# Substitutions at a nanobody's interface with a glycosyl transferase

The target is a group 2 family glycosyl transferase from Bacillaceae.

Target sequence: MKTRIERTEEVVDQLPLVSVLIPTYNRPRFFEEALCSVLEQTYPNIEIIVGDDSTNDETEKVLQKYLCDHSNIIYIKNSSTLGQFENALMLFHEANGEYINFFNG

Starting nanobody, numbered sequentially along the chain: QVQLQESGGGLVQPGGSLRLSCAASGRNARPGLLGWFRQAPGKGREFVASIRKSGSYIDYTDSVKGRFTISRDNAKNTMYLQMNNLKPEDTATYYCARANIVRLDGDEEDYTHWGQGTQVTVSS

Predicted complex (target, then binder):
């Protein structure tokens, strides 16, 4: 059996993309818990799209710690608070995956 | 691990047109925000245009508005810059770049991955 690194690189290119969508609003601690839970997943072909409806920069500050090591995270700061439904709709529109998973932060 | 490759540069007369391409490859090649930058000899790198994956946020530097059009083909992970009515001051090395942070007032520091560049020369 090939090493996990070799198998992961080859298998990732062949697996369906999953979009994990994380809407969040003024809850940086809960957002970080949600993000960490997603990062613990073993499925290799994922993109993580964060839709930040927050009224301050605290969620972005939390996310900065992860951006260097996780190039599959996309962070979208909404220019004004969209509300739960519209934020989720925006995230769905941005998703590239064959499968979609919403993960509230 | 994301790799960006520009193509389509060349020598063109003033008033001519070129179309640049930026192909993204590698693991996690599906970008949130793509941009074009350019650098003339002896000058700093300057922003030209940017586009979000959805196509809903397009921005241009003032000197190219109405002449340059940015677009993307998400299925091919490829971004394009159509450059019309080219002028000698457009002569530069053009770079594509990728950012994972999408905001209206973003700057060069948000872009984490860069291509090698393609030369555009506009001369009579």
């Amino acid at each position: 059996m090939k090493t996990r690194i070799e198998r992961t690189e080859e298998v990732v290119d062949q697996l369906p993309l999953v979009s994990v969508l994380i809407p969040t609003y003024n809850r940086p601690r809960f957002f970080e818990e949600a993000l960490c839970s997603v990062l613990e997943q073993t499925y290799p072909n994922i993109e993580i799209i964060v839709g930040d409806d927050s009224t301050n920069d605290e969620t972005e500050k939390v996310l900065q710690k992860y951006l260097c090591d996780h190039s599959n995270i996309i962070y979208i700061k909404n220019s004004s608070t969209l509300g739960q439904f519209e934020n989720a709709l925006m995230l769905f529109h941005e998703a590239n995956g064959e499968y979609i998973n919403f993960f509230n932060g | 691990q994301v790799q960006l490759q520009e193509s389509g540069g060349g020598l063109v007369q003033p008033g001519g047109s070129l179309r640049l391409s930026c192909a993204a490859s590698g693991r996690n090649a599906r970008p949130g925000l793509l941009g074009w930058f350019r650098q003339a000899p002896g000058k700093g790198r300057e922003f030209v245009a940017s586009i979000r994956k959805s196509g809903s946020y397009i921005d241009y530097t003032d000197s190219v508005k109405g002449r340059f059009t940015i677009s993307r083909d998400n299925a091919k992970n490829t971004m394009y810059l159509q450059m019309n009515n080219l002028k000698p001051e457009d002569t530069a090395t053009y770079y594509c770049a990728r950012a994972n942070i999408v905001r209206l007032d973003g700057d060069e520091e948000d872009y984490t991955h860069w291509g090698q560049g393609t030369q555009v020369t506009v001369s009579s």

All structures and outcomes here are computed predictions, and none has been tested experimentally.

## Step 1: Arg103→Lys

Arg103→Lys, in the nanobody's CDR3, leaves predicted binding essentially unchanged. Lysine keeps arginine's salt bridge to the target's Glu60 and also rests against Glu60 and Lys77. Either positive side chain seems to serve, and the starting design remains the current lead.

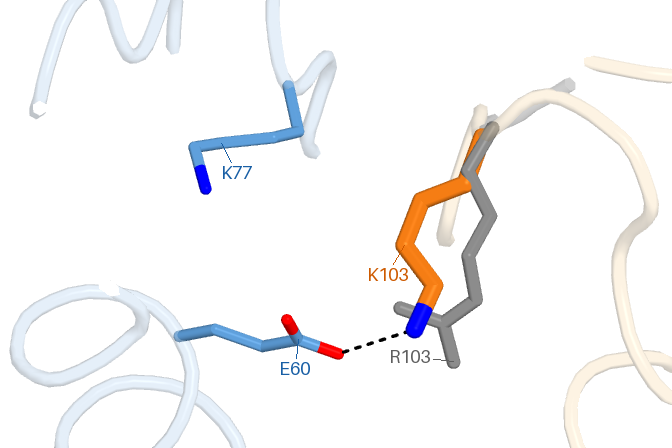
Arg103→Lys beside target Glu60 and Lys77, with the old side chain gray, the new one orange and target residues blue. These views use one predicted model apiece and draw its polar contacts as dashes; the text counts only contacts that most of the models share.

## Step 2: Pro31→Leu

With Pro31→Leu in CDR1, the design ranks far higher and becomes the current lead. Proline only grazes the target's Ile74, whereas leucine packs against Ile74, Ile49, Glu47 and Asn72. The longer hydrophobic side chain probably covers strand surface that proline leaves exposed.

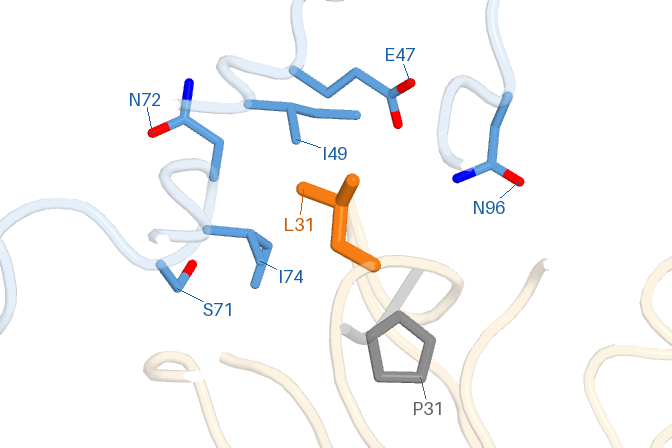
Pro31→Leu with target Glu47, Ile49, Asn72 and Ile74.

## Step 3: Leu104→Asp

Leu104→Asp in CDR3 is expected to help and is carried forward. Both residues lie against the target's Ser79, but aspartate also hydrogen-bonds to it. A polar residue may suit this polar neighbor better than leucine does.

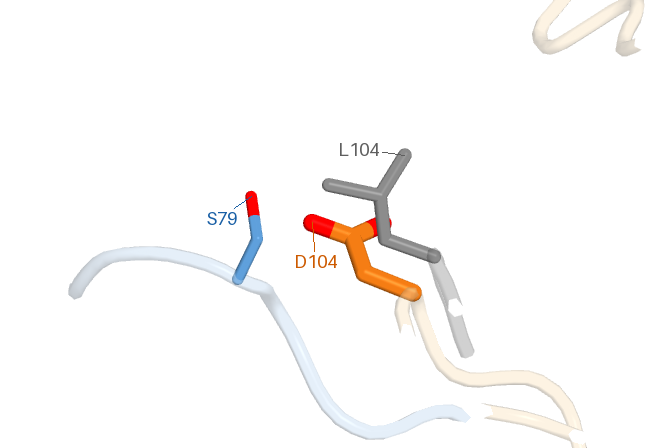
Leu104→Asp next to target Ser79.

## Step 4: Asn28→Tyr

Asn28→Tyr in CDR1 ranks about level with the current lead and is not kept. Tyrosine retains the contact with the target's Asn72, adds packing on Ile46 and Glu47, and hydrogen-bonds to the Ile46 backbone. Meanwhile, the binder's Arg98 loses its bond to the backbone of target Ser71, which may offset the gain.

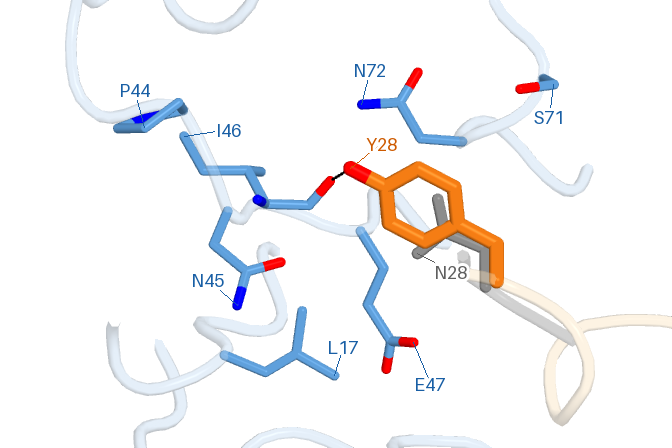
Asn28→Tyr with target Ile46, Glu47, Ser71 and Asn72.

## Step 5: Asp104→Lys

Predicted binding holds steady with Asp104→Lys, so aspartate stays. Lysine touches the target's Ser79 without hydrogen-bonding to it. Since opposite charges fare alike, step 3 probably owes more to replacing leucine with something polar than to a particular bond.

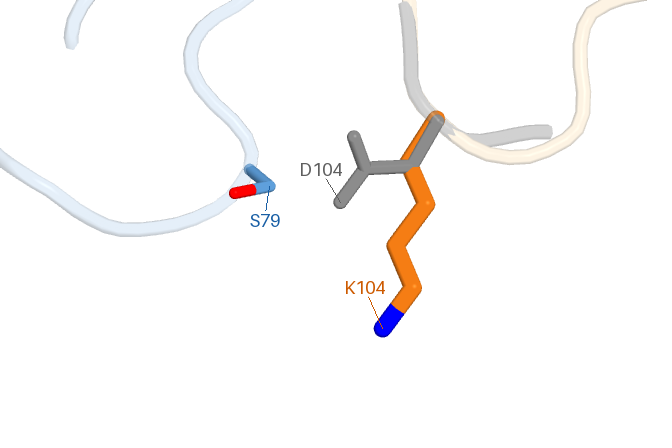
Asp104→Lys next to target Ser79.

## Step 6: Leu31→Asp and Gly32→Val

Together, Leu31→Asp and Gly32→Val in CDR1 rank lower and are dropped. Valine settles against the target's Ile74, but aspartate gives up leucine's packing and merely brushes Asn96. A carboxylate near the target's isoleucines and acidic Glu47 is a plausible liability, though the two effects cannot be separated.

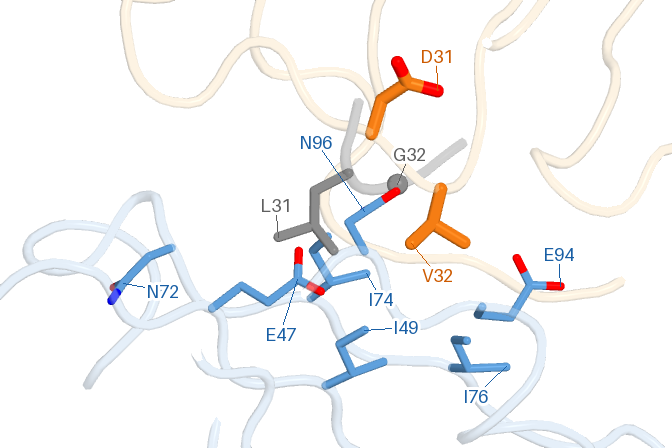
Leu31→Asp and Gly32→Val with target Glu47, Ile49, Asn72, Ile74 and Asn96.

## Step 7: Arg27→Tyr

Arg27→Tyr in CDR1 reduces predicted binding, and arginine is retained. In the current lead, it forms salt bridges with the target's Glu9 and Asp13 and leans on Val12. Tyrosine turns instead to Asn72 and the backbone of Pro44 and Ile46. These neutral contacts apparently cannot replace the charge pairing.

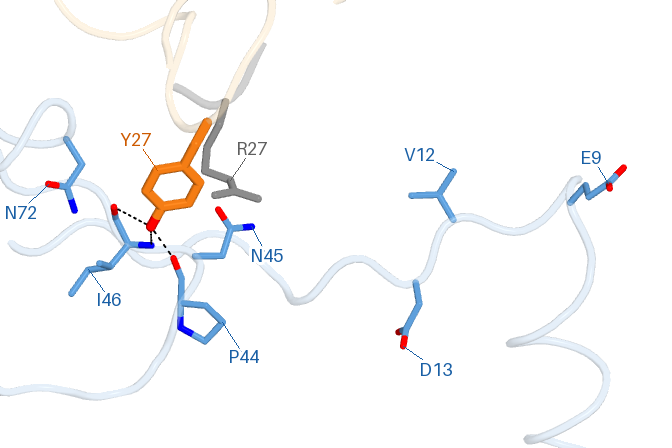
Arg27→Tyr with target Glu9, Val12, Asp13, Pro44, Ile46 and Asn72.

## Step 8: Arg27→Tyr and Arg103→Trp

Combining Arg27→Tyr with Arg103→Trp makes the design far less likely to bind, by the model, and the pair is discarded. The binder can no longer be placed reliably, so no new contacts can be read. The drop exceeds that of Tyr27 alone, implicating Trp103, which cannot form a salt bridge with the target's Glu60.

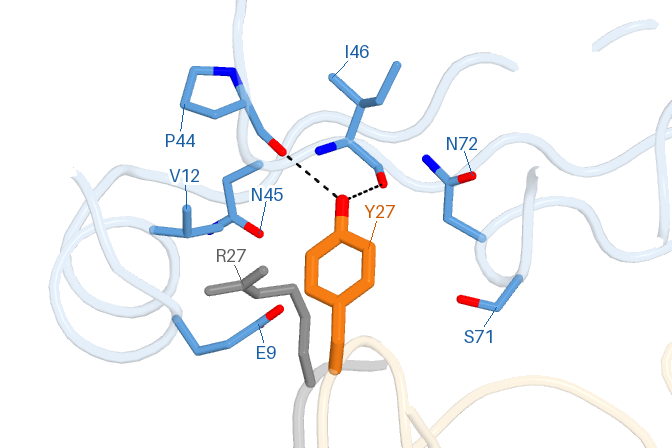
Arg27→Tyr near target Glu9, Val12, Pro44, Ile46 and Asn72.

## Step 9: Ser54→Arg

Ser54→Arg in CDR2 makes no clear difference to predicted binding and is set aside. Serine hydrogen-bonds to the target's Glu94, while arginine only skims His93. A nearby acid does not guarantee a salt bridge, and serine's bond appears dispensable here.

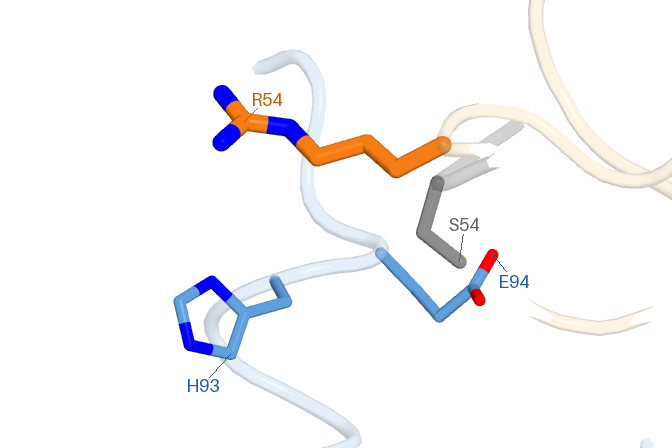
Ser54→Arg beside target His93 and Glu94.

## Step 10: Asn28→Arg, Leu31→Pro and Gly32→Ala

The CDR1 set Asn28→Arg, Leu31→Pro and Gly32→Ala is expected to hurt and is not adopted. Arg28 hydrogen-bonds to the target's Asn45 and the Ile46 backbone, and Ala32 hardly reaches Ile74. Pro31 has no lasting target contact. Given step 2, losing leucine's packing is the likeliest cause.

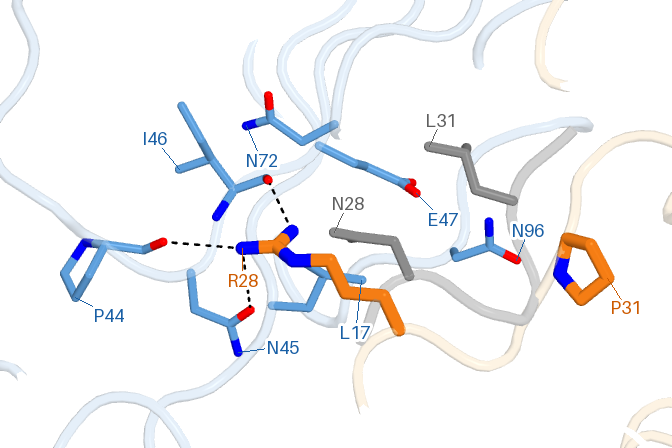
Asn28→Arg and Leu31→Pro with target Asn45, Ile46, Glu47 and Asn72.

## Step 11: Asn28→Tyr and Leu33→Ala

Asn28→Tyr paired with Leu33→Ala in CDR1 improves predicted binding, giving a new current lead. Tyrosine again meets the target's Asn72 and the Ile46 backbone, and the binder's Arg27 gains a hydrogen bond to target Asn45. Because Tyr28 alone is neutral in step 4, Ala33 appears to make the difference, at least alongside it. Neither residue at position 33 holds a target contact, so the contacts do not explain why.

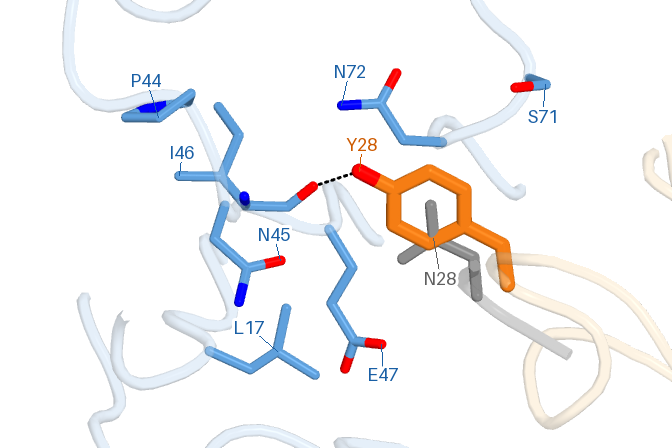
Asn28→Tyr with target Asn45, Ile46 and Asn72.

## Step 12: Arg27→Phe, Arg98→Tyr and Val102→Thr

With Arg27→Phe in CDR1 and Arg98→Tyr and Val102→Thr in CDR3, the design ranks far lower, so the current lead stands. The predicted placement is too uncertain to assign contacts. Phenylalanine lacks the donors Arg27 uses to bond with the target's Asn45, and threonine brings a hydroxyl to where valine packs on Ile76. Arg98 has only a glancing contact with target Ile74 to lose. No single substitution can be blamed.

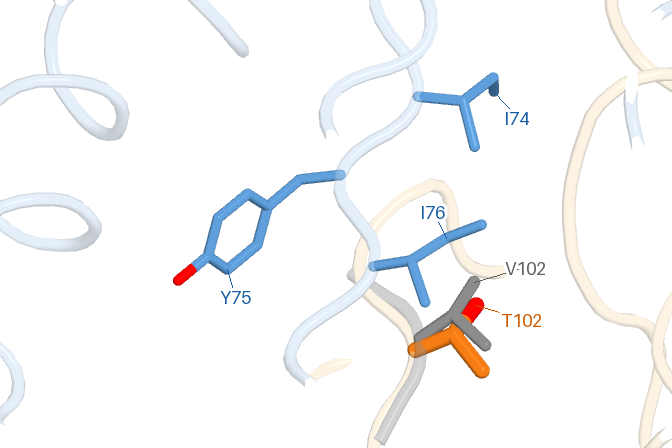
Val102→Thr beside target Ile74, Tyr75 and Ile76.

## Step 13: Ser54→Lys, Tyr57→Asp and Ile101→Arg

Predicted binding falls with Ser54→Lys and Tyr57→Asp in CDR2 plus Ile101→Arg in CDR3, and none is kept. Positions 54 and 57 lose their hold on the target's Glu94 and Met90, respectively. Arg101 gains a salt bridge to target Glu60 and still touches Tyr75, but gives up isoleucine's packing on Leu67. The added charge pair seems insufficient to cover these losses.

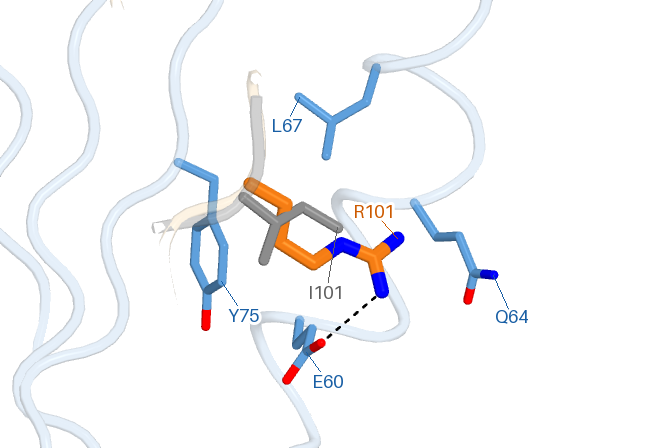
Ile101→Arg with target Glu60, Leu67 and Tyr75.

## Step 14: Tyr28→Trp, Arg30→Asn and Asn100→Arg

Tyr28→Trp and Arg30→Asn in CDR1, with Asn100→Arg in CDR3, rank higher and all enter the current lead. Tryptophan trades tyrosine's hydrogen bond for broad packing across the target's Leu17, Ile46, Glu47, Ser71 and Asn72. Position 30 goes from a faint contact with target Asn96 to no stable one.

Arg100 keeps asparagine's packing on the target's Ile74 and its backbone pairing with Tyr75. It also lies along Leu67 and Ser71 and hydrogen-bonds to the backbone of Leu67, His70 and Ile73. Its guanidinium is well suited to the carbonyls exposed where a helix ends in a loop, although the credit here belongs to the set.

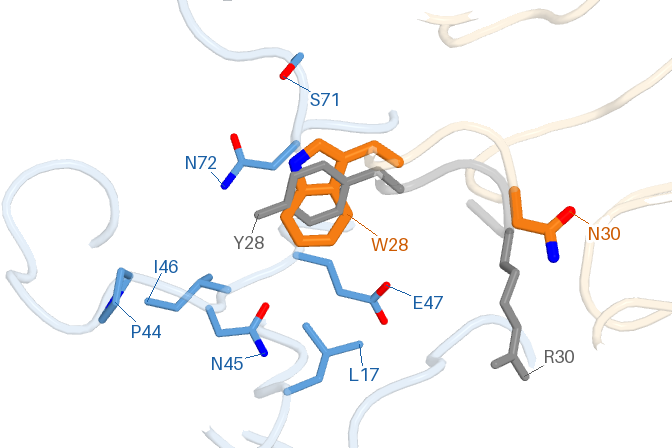
Tyr28→Trp and Arg30→Asn with target Leu17, Ile46, Glu47, Ser71 and Asn72.

## Step 15: Leu31→Thr, Gly32→Tyr and Arg98→His

Leu31→Thr, Gly32→Tyr and Arg98→His sharply reduce predicted binding and are rejected. Thr31 hydrogen-bonds to the target's Glu47 and Asn96, Tyr32 bonds to the Ser71 backbone, and both touch Ile74. His98 has no persistent contact. Despite the new bonds, losing leucine's bulk, crowding position 32 or removing Arg98 could each be costly.

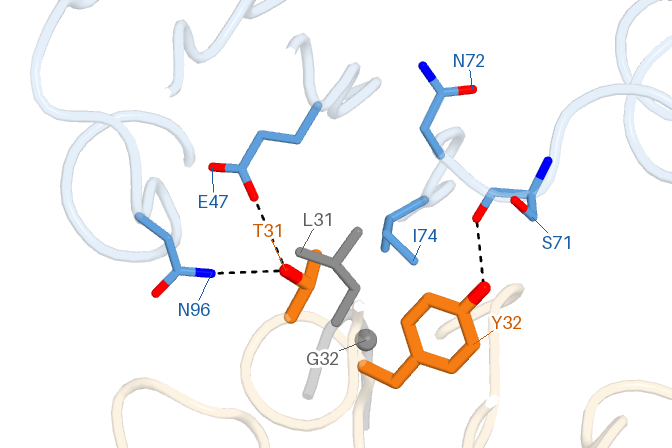
Leu31→Thr and Gly32→Tyr with target Glu47, Ser71, Ile74 and Asn96.

## Step 16: Arg100→Pro

Arg100→Pro ranks far below the current lead, which keeps its arginine. The backbone pairing with the target's Tyr75 survives, but the packing and the bonds to Leu67, His70 and Ile73 vanish. This suggests that the side chain matters greatly, though proline may also strain the loop.

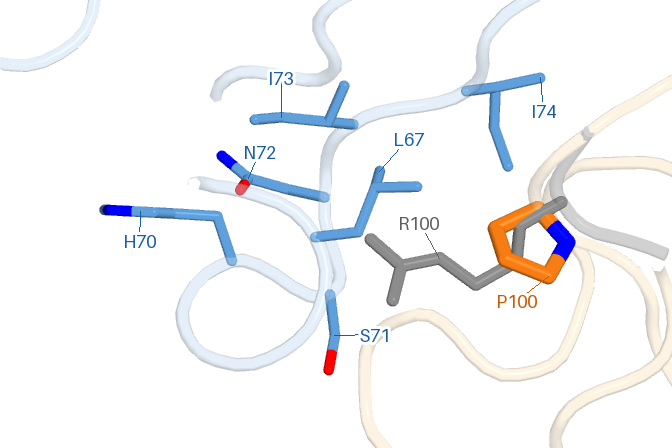
Arg100→Pro with target Leu67, His70, Ser71, Ile73 and Ile74.

## Step 17: Ser54→Lys, Arg100→Gln and Val102→Ala

Ser54→Lys, Arg100→Gln and Val102→Ala are together expected to hurt badly and go no further. Lys54 exchanges the bond to the target's Glu94 for one to the His93 backbone. Gln100 still bonds to target His70 and Ile73, but loses the Leu67 bond and the Ser71 packing. Ala102 keeps valine's contacts with Tyr75, Ile76 and Lys77, with less hydrophobic surface to offer. These modest changes do not fully explain so large a drop.

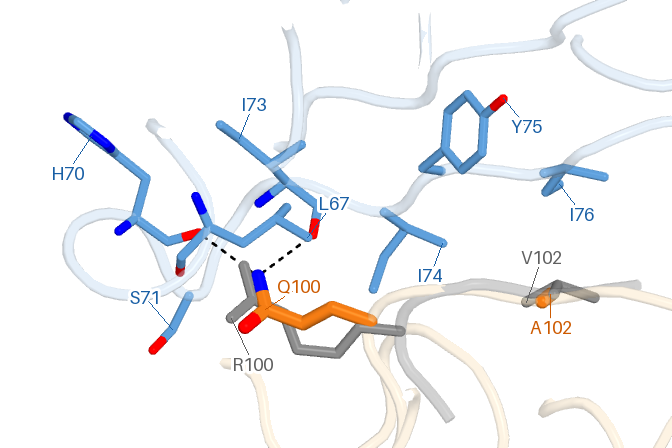
Arg100→Gln and Val102→Ala with target Leu67, His70, Ile73, Tyr75 and Ile76.

## Step 18: Arg98→Ala

Arg98→Ala alone makes the design much less likely to bind, by the model, and is not retained. Arginine only grazes the target's Ile74, and alanine makes no stable contact. The binder's Trp28, however, loses its packing on target Leu17, Ile46 and Glu47, even as new contacts form elsewhere. Arg98 may therefore help hold the binding loops in position.

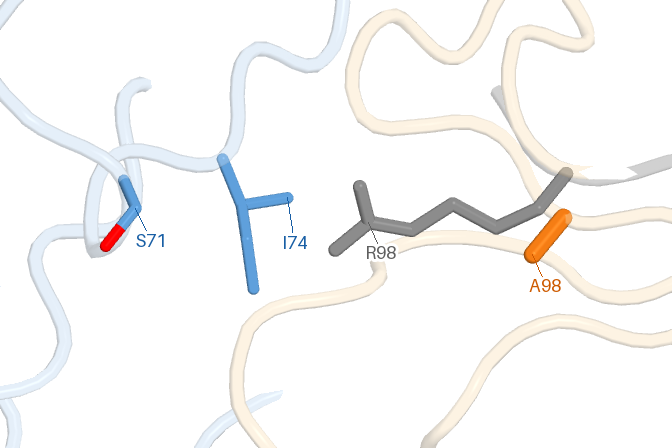
Arg98→Ala near target Ser71 and Ile74.

## Step 19: Ser54→Thr and Arg100→Lys

The conservative pair Ser54→Thr and Arg100→Lys ranks lower, leaving the current lead in place. Threonine touches the target's His93 and Glu94 without serine's hydrogen bond. Lysine still bonds to the backbone of target Leu67 and His70, but loses the Ile73 bond and the packing on Leu67 and Ser71. As position 54 tolerates a change in step 9, the likelier explanation is that lysine's charge cannot stand in for arginine's broad guanidinium.

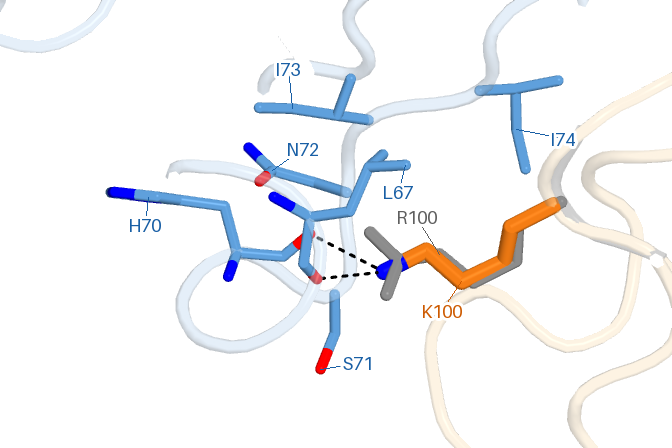
Arg100→Lys with target Leu67, His70, Ser71, Ile73 and Ile74.

## What the predictions favor for this target

The best design is that of step 14, which ranks far above the start and has a confidently predicted interface. It carries Asn28→Trp, Arg30→Asn, Pro31→Leu, Leu33→Ala, Asn100→Arg and Leu104→Asp.

Final sequence: QVQLQESGGGLVQPGGSLRLSCAASGRWANLGALGWFRQAPGKGREFVASIRKSGSYIDYTDSVKGRFTISRDNAKNTMYLQMNNLKPEDTATYYCARARIVRDDGDEEDYTHWGQGTQVTVSS

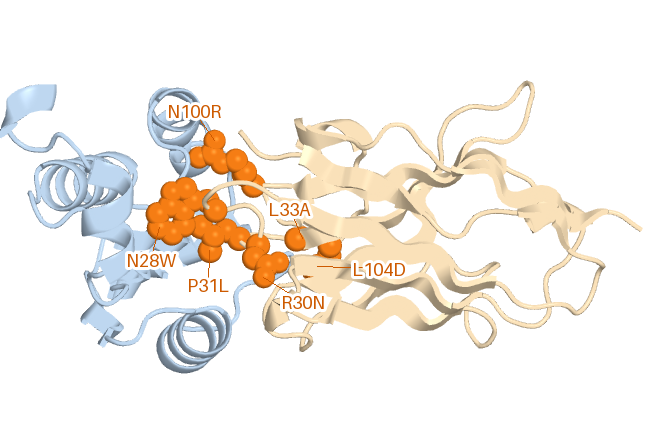
The final complex, with the target pale blue, the binder pale orange and side chains that differ from the start as orange spheres.

The predictions favor a CDR3 that pairs its backbone, at positions 100 and 102, with the target's strand at Tyr75 and Lys77. Arginine suits position 100, where it reaches the backbone of target Leu67, His70 and Ile73. The hydrophobic Ile101 and Val102 cover target Leu67, Tyr75 and Ile76. Position 103 takes arginine or lysine opposite target Glu60, and position 104 accepts either charge.

In CDR1, the clearest preference is leucine at position 31, against target Ile74. The best design also has a large aromatic at 28, glycine at 32 and alanine at 33, with Arg27 facing target Asp13 and Asn45. In CDR2, Arg52, Lys53 and Ser54 meet target His93 through Asn96 with polar contacts, while Tyr57 covers Met90.

The predictions argue against aromatics in place of Arg27 or Arg103, proline or small polar residues at 31, and replacing Arg100 or the seemingly peripheral Arg98, though several of these changes appear only in combination. Extra hydrogen bonds or salt bridges are not expected to help when they come at the cost of established packing.